Substitutions in a Nanobody Against a GreAB Transcription Elongation Factor

The starting design is a 112-residue nanobody modelled against transcription elongation factor GreAB from a Syntrophomonadaceae bacterium. Every structure and binding effect described here comes from prediction rather than measurement.

Target: MGKTKLSFPVLEKLQTHLACIEEEKCQLMDRIFPHISQERADFENELENYVDQLSRFIKSAKKSETQVDSVPFVVIGSEVTVLDLKRKKPLTFKLVGPCDDSKSGCISCMSPVGRSLVLRKVDEAVSVEVPAGLFQYRVQAINM

Starting nanobody: EVQLVESGGGLVQAGGSLRLSCVASGITVEYEILAWYRQPPGNERDWVATIKGDKLEYADSVKGRFTVSRDNAKNTLYLQMNSLEPEDTATYYCWDFANEIWGQGTLVTVSS

This is the structural model for those sequences.
């Protein structure tokens, strides 16, 4: 039960993000998965889990006046550094979501790699099945 | 469906130049994190260059000789290769990070 310190601006950003997802959930589901399917059900479960985990984190976080923000898992809107375990090359990028503007050099949380990163912890090794086979990486850093 | 198609490879003399193209569909080249890799005969794929937003990064072995650019209207990523050396002989691949999609590759052979 780690106690994480968050600055007021970061805490507000996370609360706004959570509120946006909760308000837009049905529209988001219908836009991405317009038909009943297993993929739709899986995505809905993932989204509900994300909202639950983020809500619990926000409720448990300690408020801090300092700019030091240590988040324990990947949240949408964070800057993430991953290490590709085969190529041993780190890559840093911002993870963006449905409530964020699309930006060059960012990774959508809806992309296969982006989706696999959500809620992952620092030092966690992750395997993602992609058309080219199995992509394996380790989360090295998460910054807000 | 995301698809990447490389072209422009061929046989070239040492000291020569070649431009590779990677035409994308299912993604917008302007927004994606894209890279070039190469696989020399009998070896593993090596990183060549990455474009992330306006930021360009190159492997030390190609700095000053290779240039990455893109044409957003054609949804195409380019690799301009100058001052080619026999060690640059490889199959060159375009890669999209977010989807972990590779193209089929285009062979570059540099003769002495």
């Amino acid at each position: 039960m780690g106690k994480t310190k968050l600055s007021f601006p970061v805490l507000e950003k996370l609360q706004t993000h959570l509120a946006c997802i909760e308000e837009e959930k049905c529209q988001l589901m219908d836009r991405i998965f317009p038909h009943i399917s297993q993929e739709r059900a899986d995505f809905e479960n993932e989204l509900e889990n994300y909202v639950d985990q983020l809500s619990r984190f926000i409720k448990s976080a300690k408020k801090s006046e300092t700019q030091v923000d240590s988040v324990p898992f990947v949240v949408i809107g964070s800057e993430v550094t991953v290490l590709d375990l085969k190529r041993k090359k780190p890559l840093t990028f911002k993870l963006v979501g449905p409530c964020d503007d699309s930006k060059s050099g960012c990774i959508s949380c809806m992309s296969p790699v982006g989706r696999s990163l959500v809620l992952r912890k620092v030092d966690e090794a992750v395997s993602v099945e992609v058309p080219a086979g199995l992509f394996q990486y380790r989360v090295q850093a998460i910054n807000m | 469906e995301v698809q990447l198609v490389e072209s422009g490879g061929g046989l070239v003399q040492a000291g020569g130049s070649l431009r590779l193209s990677c035409v994308a569909s299912g993604i917008t080249v302007e927004y994606e994190i894209l890279a070039w890799y190469r696989q020399p005969p009998g070896n593993e794929r090596d990183w060549v260059a990455t474009i992330k937003g306006d930021k360009l990064e190159y492997a030390d072995s190609v700095k000053g000789r290779f240039t990455v650019s893109r044409d957003n209207a054609k949804n195409t990523l380019y690799l301009q290769m100058n001052s080619l050396e026999p060690e640059d002989t490889a199959t060159y691949y375009c890669w999209d990070f977010a989807n972990e999609i590779w193209g089929q590759g285009t062979l570059v052979t540099v003769s002495s």

Numbering runs sequentially along each chain, not by an antibody scheme. The nanobody's CDR1 and CDR2 lie along the target's S104–I107 loop and L91–F93 strand. CDR3 covers a nonpolar surface that includes target V113, V130 and F135, while framework residues meet target R87 and K89.

1. Would E100→D be considered an affinity-maturing change? E100, in CDR3, forms a salt bridge with target R87, lies near the like-charged D84 and packs against V130 and F135. Prediction: no, it erodes affinity severely. The variant has no reliable docked position. Aspartate keeps the charge on a shorter side chain, probably offering less to this nonpolar surface.

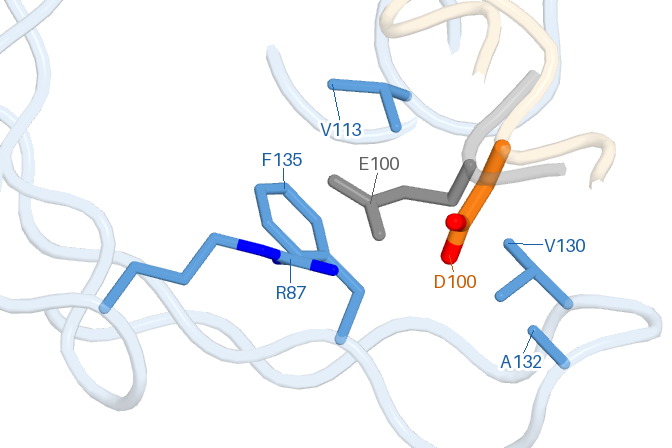
E100→D near target R87, V130 and F135, with the old side chain gray, the new one orange and target residues blue. In every panel, a dashed line is a polar contact in that particular model; the text follows the consensus of the predictions, so the two can differ.

2. Is the G53→Q variant a poorer binder than the best design so far? G53, in CDR2, only grazes target S104 and G105. Prediction: yes, a far poorer binder. The model cannot place it with confidence. The loop may need a backbone shape that comes easily to glycine.

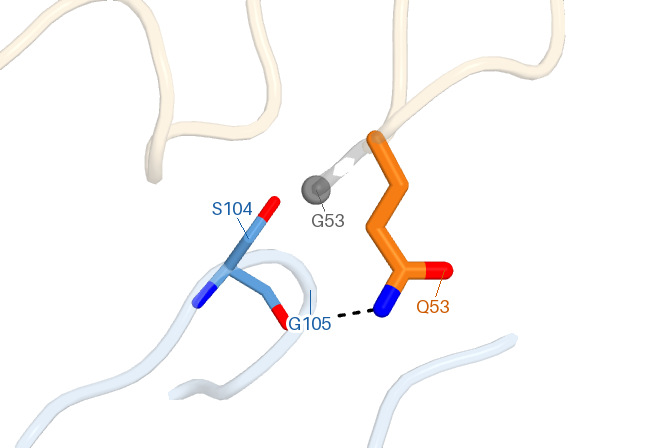
G53→Q beside target S104 and G105.

3. Is the K52→Q variant expected to bind more strongly? K52, in CDR2, hydrogen-bonds to the backbone of target T92 and rests against G105. Prediction: yes, it appears to bind much more strongly, and the substitution is kept. Q52 retains both contacts and adds a hydrogen bond to the G105 backbone. Elsewhere, nanobody Y31 settles against target S104, and nanobody I101 leaves target P131. A neutral amide can both donate and accept hydrogen bonds, which probably suits it to bridging strand and loop.

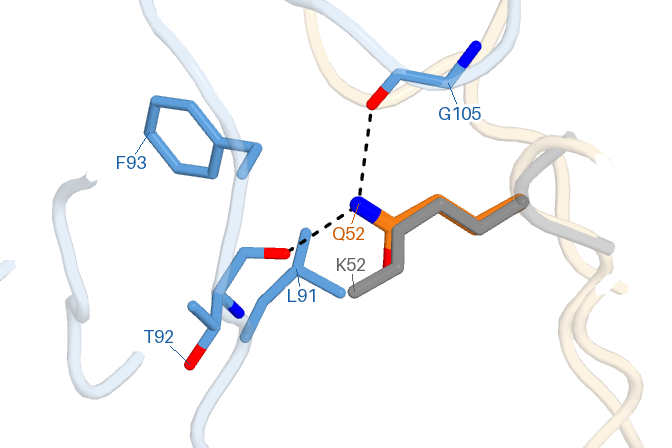
K52→Q with target L91, T92, F93 and G105.

4. Suppose N99→G is introduced in CDR3, where N99 brushes target P112 and V130. What happens to binding? Prediction: it probably weakens. G99 keeps only a faint touch on P112. So little contact is lost that the cause may instead be a more flexible loop.

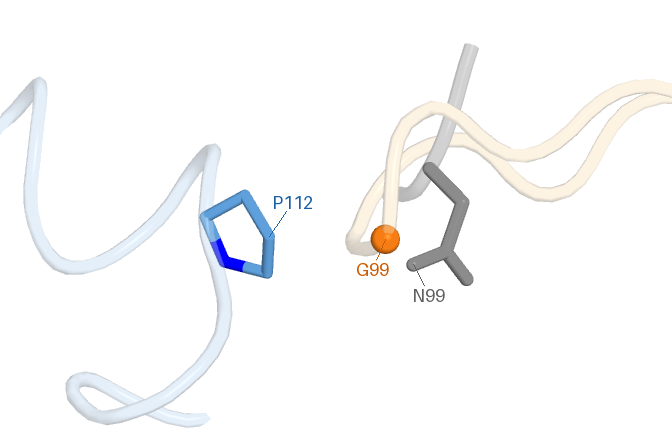
N99→G beside target P112.

5. Does F97→W reduce binding? F97, in CDR3, nestles among target L91, F93, I107, V113 and Y137. Prediction: yes, it reduces it sharply. No convincing complex emerges. Tryptophan is also aromatic, but its double ring is probably too large for this pocket.

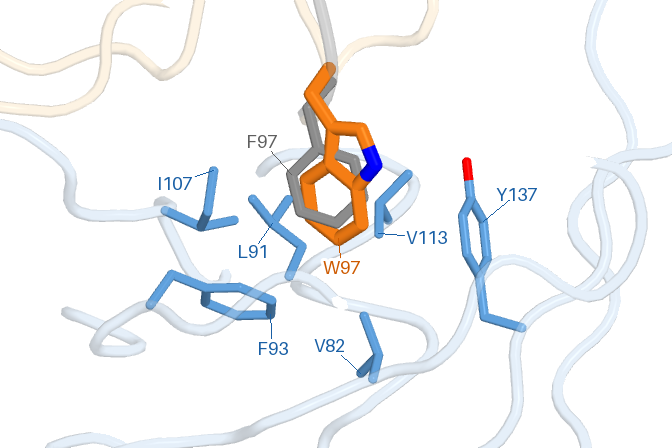
F97→W among target L91, F93, I107, V113 and Y137.

6. What does G53→F do to target engagement, given that the glycine scarcely reaches target S104 and G105? Prediction: probably weaker engagement, despite F53 packing against S104. This bulky ring keeps a defined binding position where glutamine did not, so size alone is a poor explanation. Both losses fit a backbone preference for glycine.

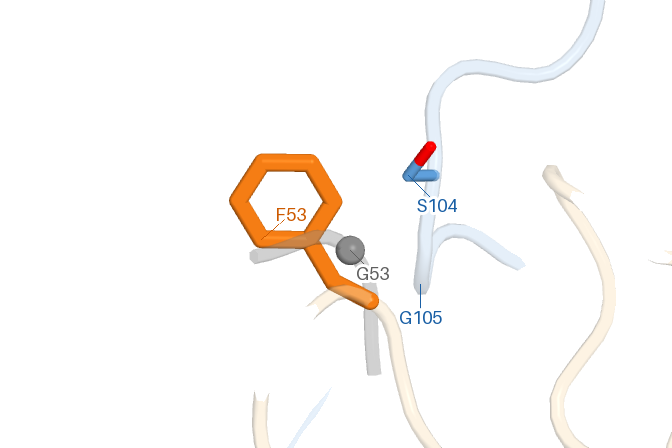
G53→F beside target S104 and G105.

7. Would F97→S mature affinity? It replaces the ring that contacts target L91, F93, I107, V113 and Y137. Prediction: no, it erodes affinity greatly. How the variant would dock is uncertain. A small hydroxyl side chain presumably leaves the hydrophobic pocket unfilled.

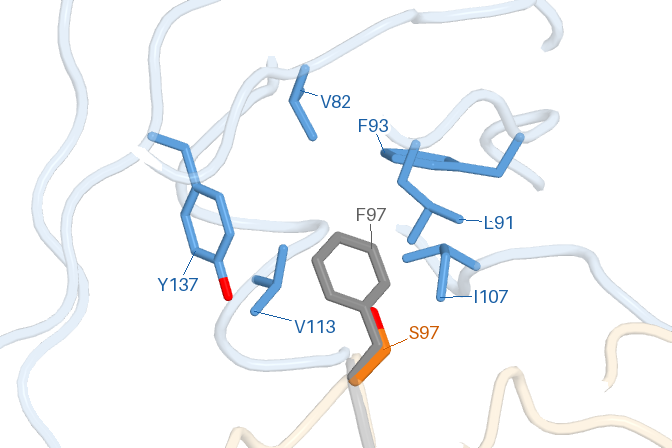
F97→S, laid onto the earlier design's pose, among target L91, F93, I107 and V113.

8. Is the F97→N variant, altered in that same pocket, a poorer binder than the best design so far? Prediction: yes, much poorer. Again the model finds no dependable arrangement. Asparagine is larger than serine, but burying its amide among nonpolar groups probably costs hydrogen bonds to water with little in return.

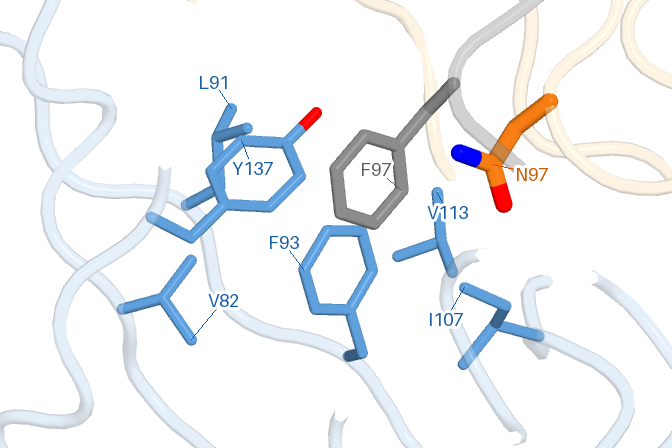
F97→N among target L91, F93, I107, V113 and Y137.

9. Is the E100→I variant expected to bind more strongly? In the best design so far, E100 no longer pairs with target R87. It sits near D84, packs against V130, F135 and Y137, and hydrogen-bonds to Y137. Prediction: yes, it appears to bind more strongly, and the substitution joins Q52. I100 gives up Y137 but packs against V113, V128, V130 and F135. Better hydrophobic packing and relief from repulsion by D84 likely outweigh the lost hydrogen bond.

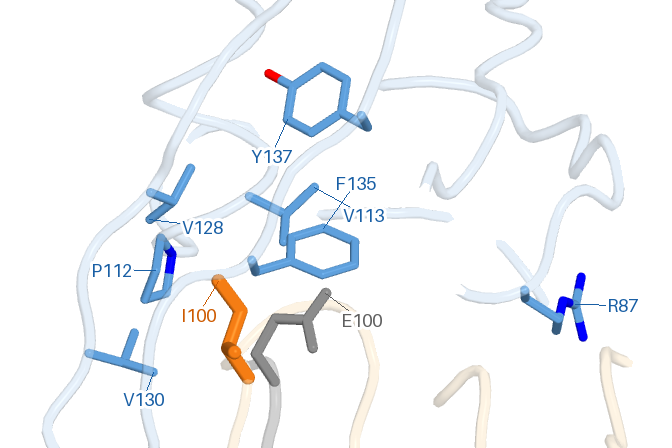
E100→I with target V113, V128, V130, F135 and Y137.

10. Suppose A98→I is introduced in CDR3. A98 lies against target I107 and shares a backbone-to-backbone hydrogen bond with V113. What happens to binding? Prediction: it probably weakens drastically. The variant lacks a credible binding position. Backbone pairing holds the chains close here, likely leaving no room for a branched side chain.

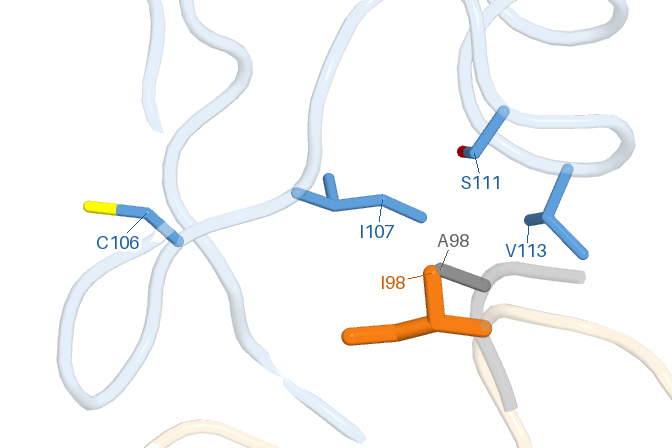
A98→I near target C106, I107, S111 and V113.

11. Does N99→L reduce binding? N99 now packs against target P112. Prediction: no, binding holds, and asparagine stays. L99 only skims S111 and P112. Since leucine serves and glycine does not, having a side chain may matter more here than its polarity.

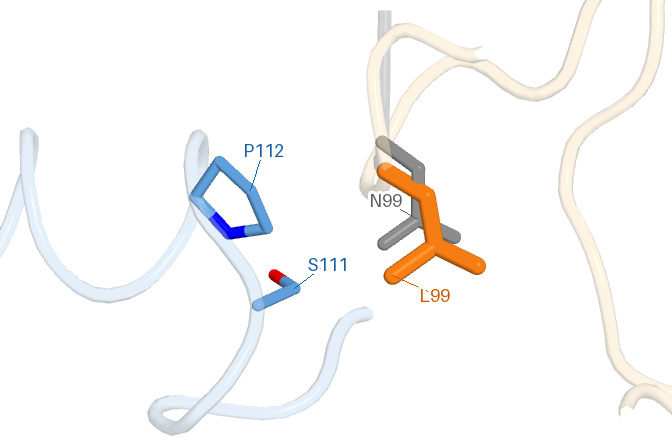
N99→L beside target S111 and P112.

12. What does I33→V do to target engagement? I33, in CDR1, contacts target L91, F93, G105 and I107. Prediction: probably no real change, and isoleucine is retained. The shorter V33 keeps G105 and I107 but loses L91 and F93. Those strand contacts may add little, perhaps because nanobody F97 also covers both residues.

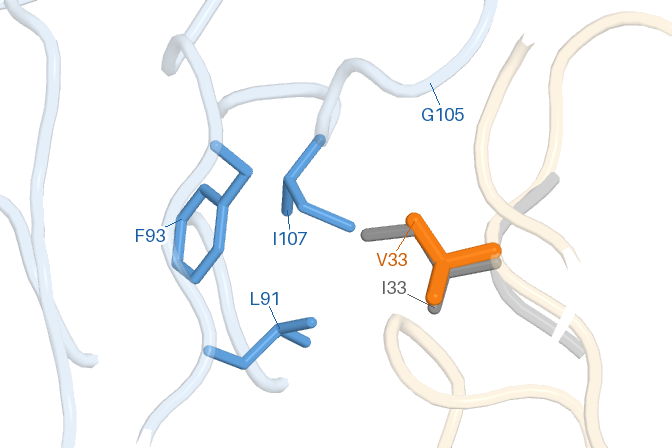
I33→V with target L91, F93, G105 and I107.

13. Would E57→D count as an affinity-maturing change? E57, in CDR2, makes only glancing contact with target R87 and K89. Prediction: no, affinity stays flat, so glutamate remains. D57 does form a salt bridge with K89. At the edge of an interface, competition from water may cancel the benefit of such a pair.

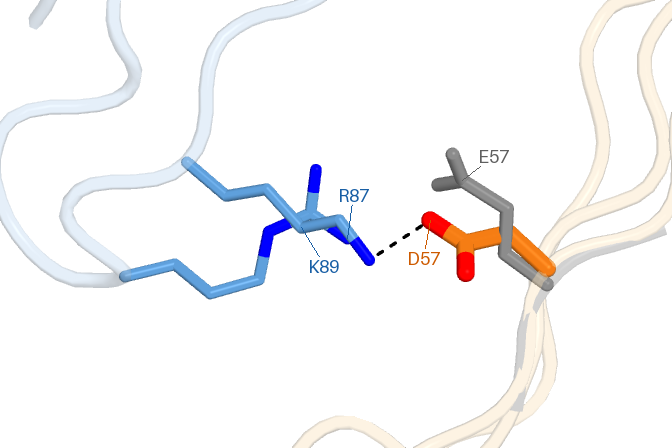
E57→D near target R87 and K89.

14. Is the I100→L variant a poorer binder than the best design so far, whose I100 lies against target V113, V128, V130 and F135? Prediction: no, an equivalent binder, and isoleucine stays. L100 meets the same residues, suggesting that this patch rewards nonpolar bulk without insisting on one branching pattern.

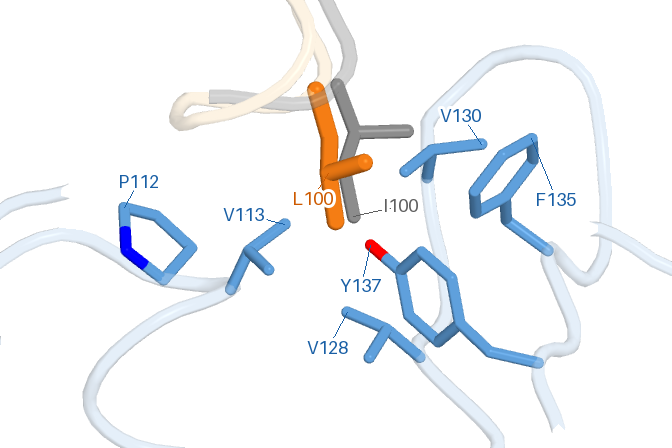
I100→L with target V113, V128, V130 and F135.

15. Is the A98→L variant expected to bind more strongly? It replaces the alanine that touches target I107 and pairs with the V113 backbone. Prediction: no, it appears to bind far more weakly. Its placement on the target is unresolved. Leucine branches farther from the backbone than isoleucine yet also fares badly, which points to a simple shortage of space.

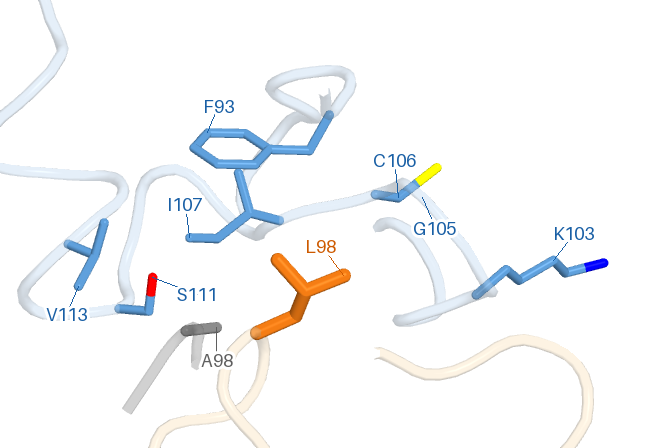
A98→L near target G105, C106, I107, S111 and V113.

The best design overall carries K52→Q and E100→I. It is predicted to bind far better than the starting nanobody, with a confidently modelled interface.

Final nanobody: EVQLVESGGGLVQAGGSLRLSCVASGITVEYEILAWYRQPPGNERDWVATIQGDKLEYADSVKGRFTVSRDNAKNTLYLQMNSLEPEDTATYYCWDFANIIWGQGTLVTVSS

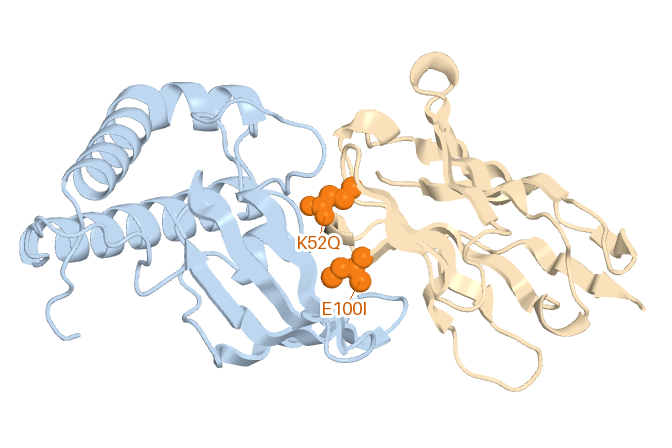
The final complex, with the target pale blue, the nanobody pale orange and the side chains that differ from the start as orange spheres.

What does this target want from a binder? The predictions favor a closely fitted hydrophobic core in CDR3. That means phenylalanine at 97 against target L91, F93, I107 and V113, a small alanine at 98 where the backbones pair, and isoleucine or leucine at 100 against target V113, V128, V130 and F135. In CDR2 they favor glutamine at 52, bonding to the target's T92 and G105 backbones, followed by glycine at 53.

There is modelled latitude for isoleucine or valine at 33, either acidic residue at 57, and asparagine or leucine at 99. The predictions argue against tryptophan or small polar residues at 97, bulk at 98, glycine at 99, negative charge at 100 and replacing the glycine at 53.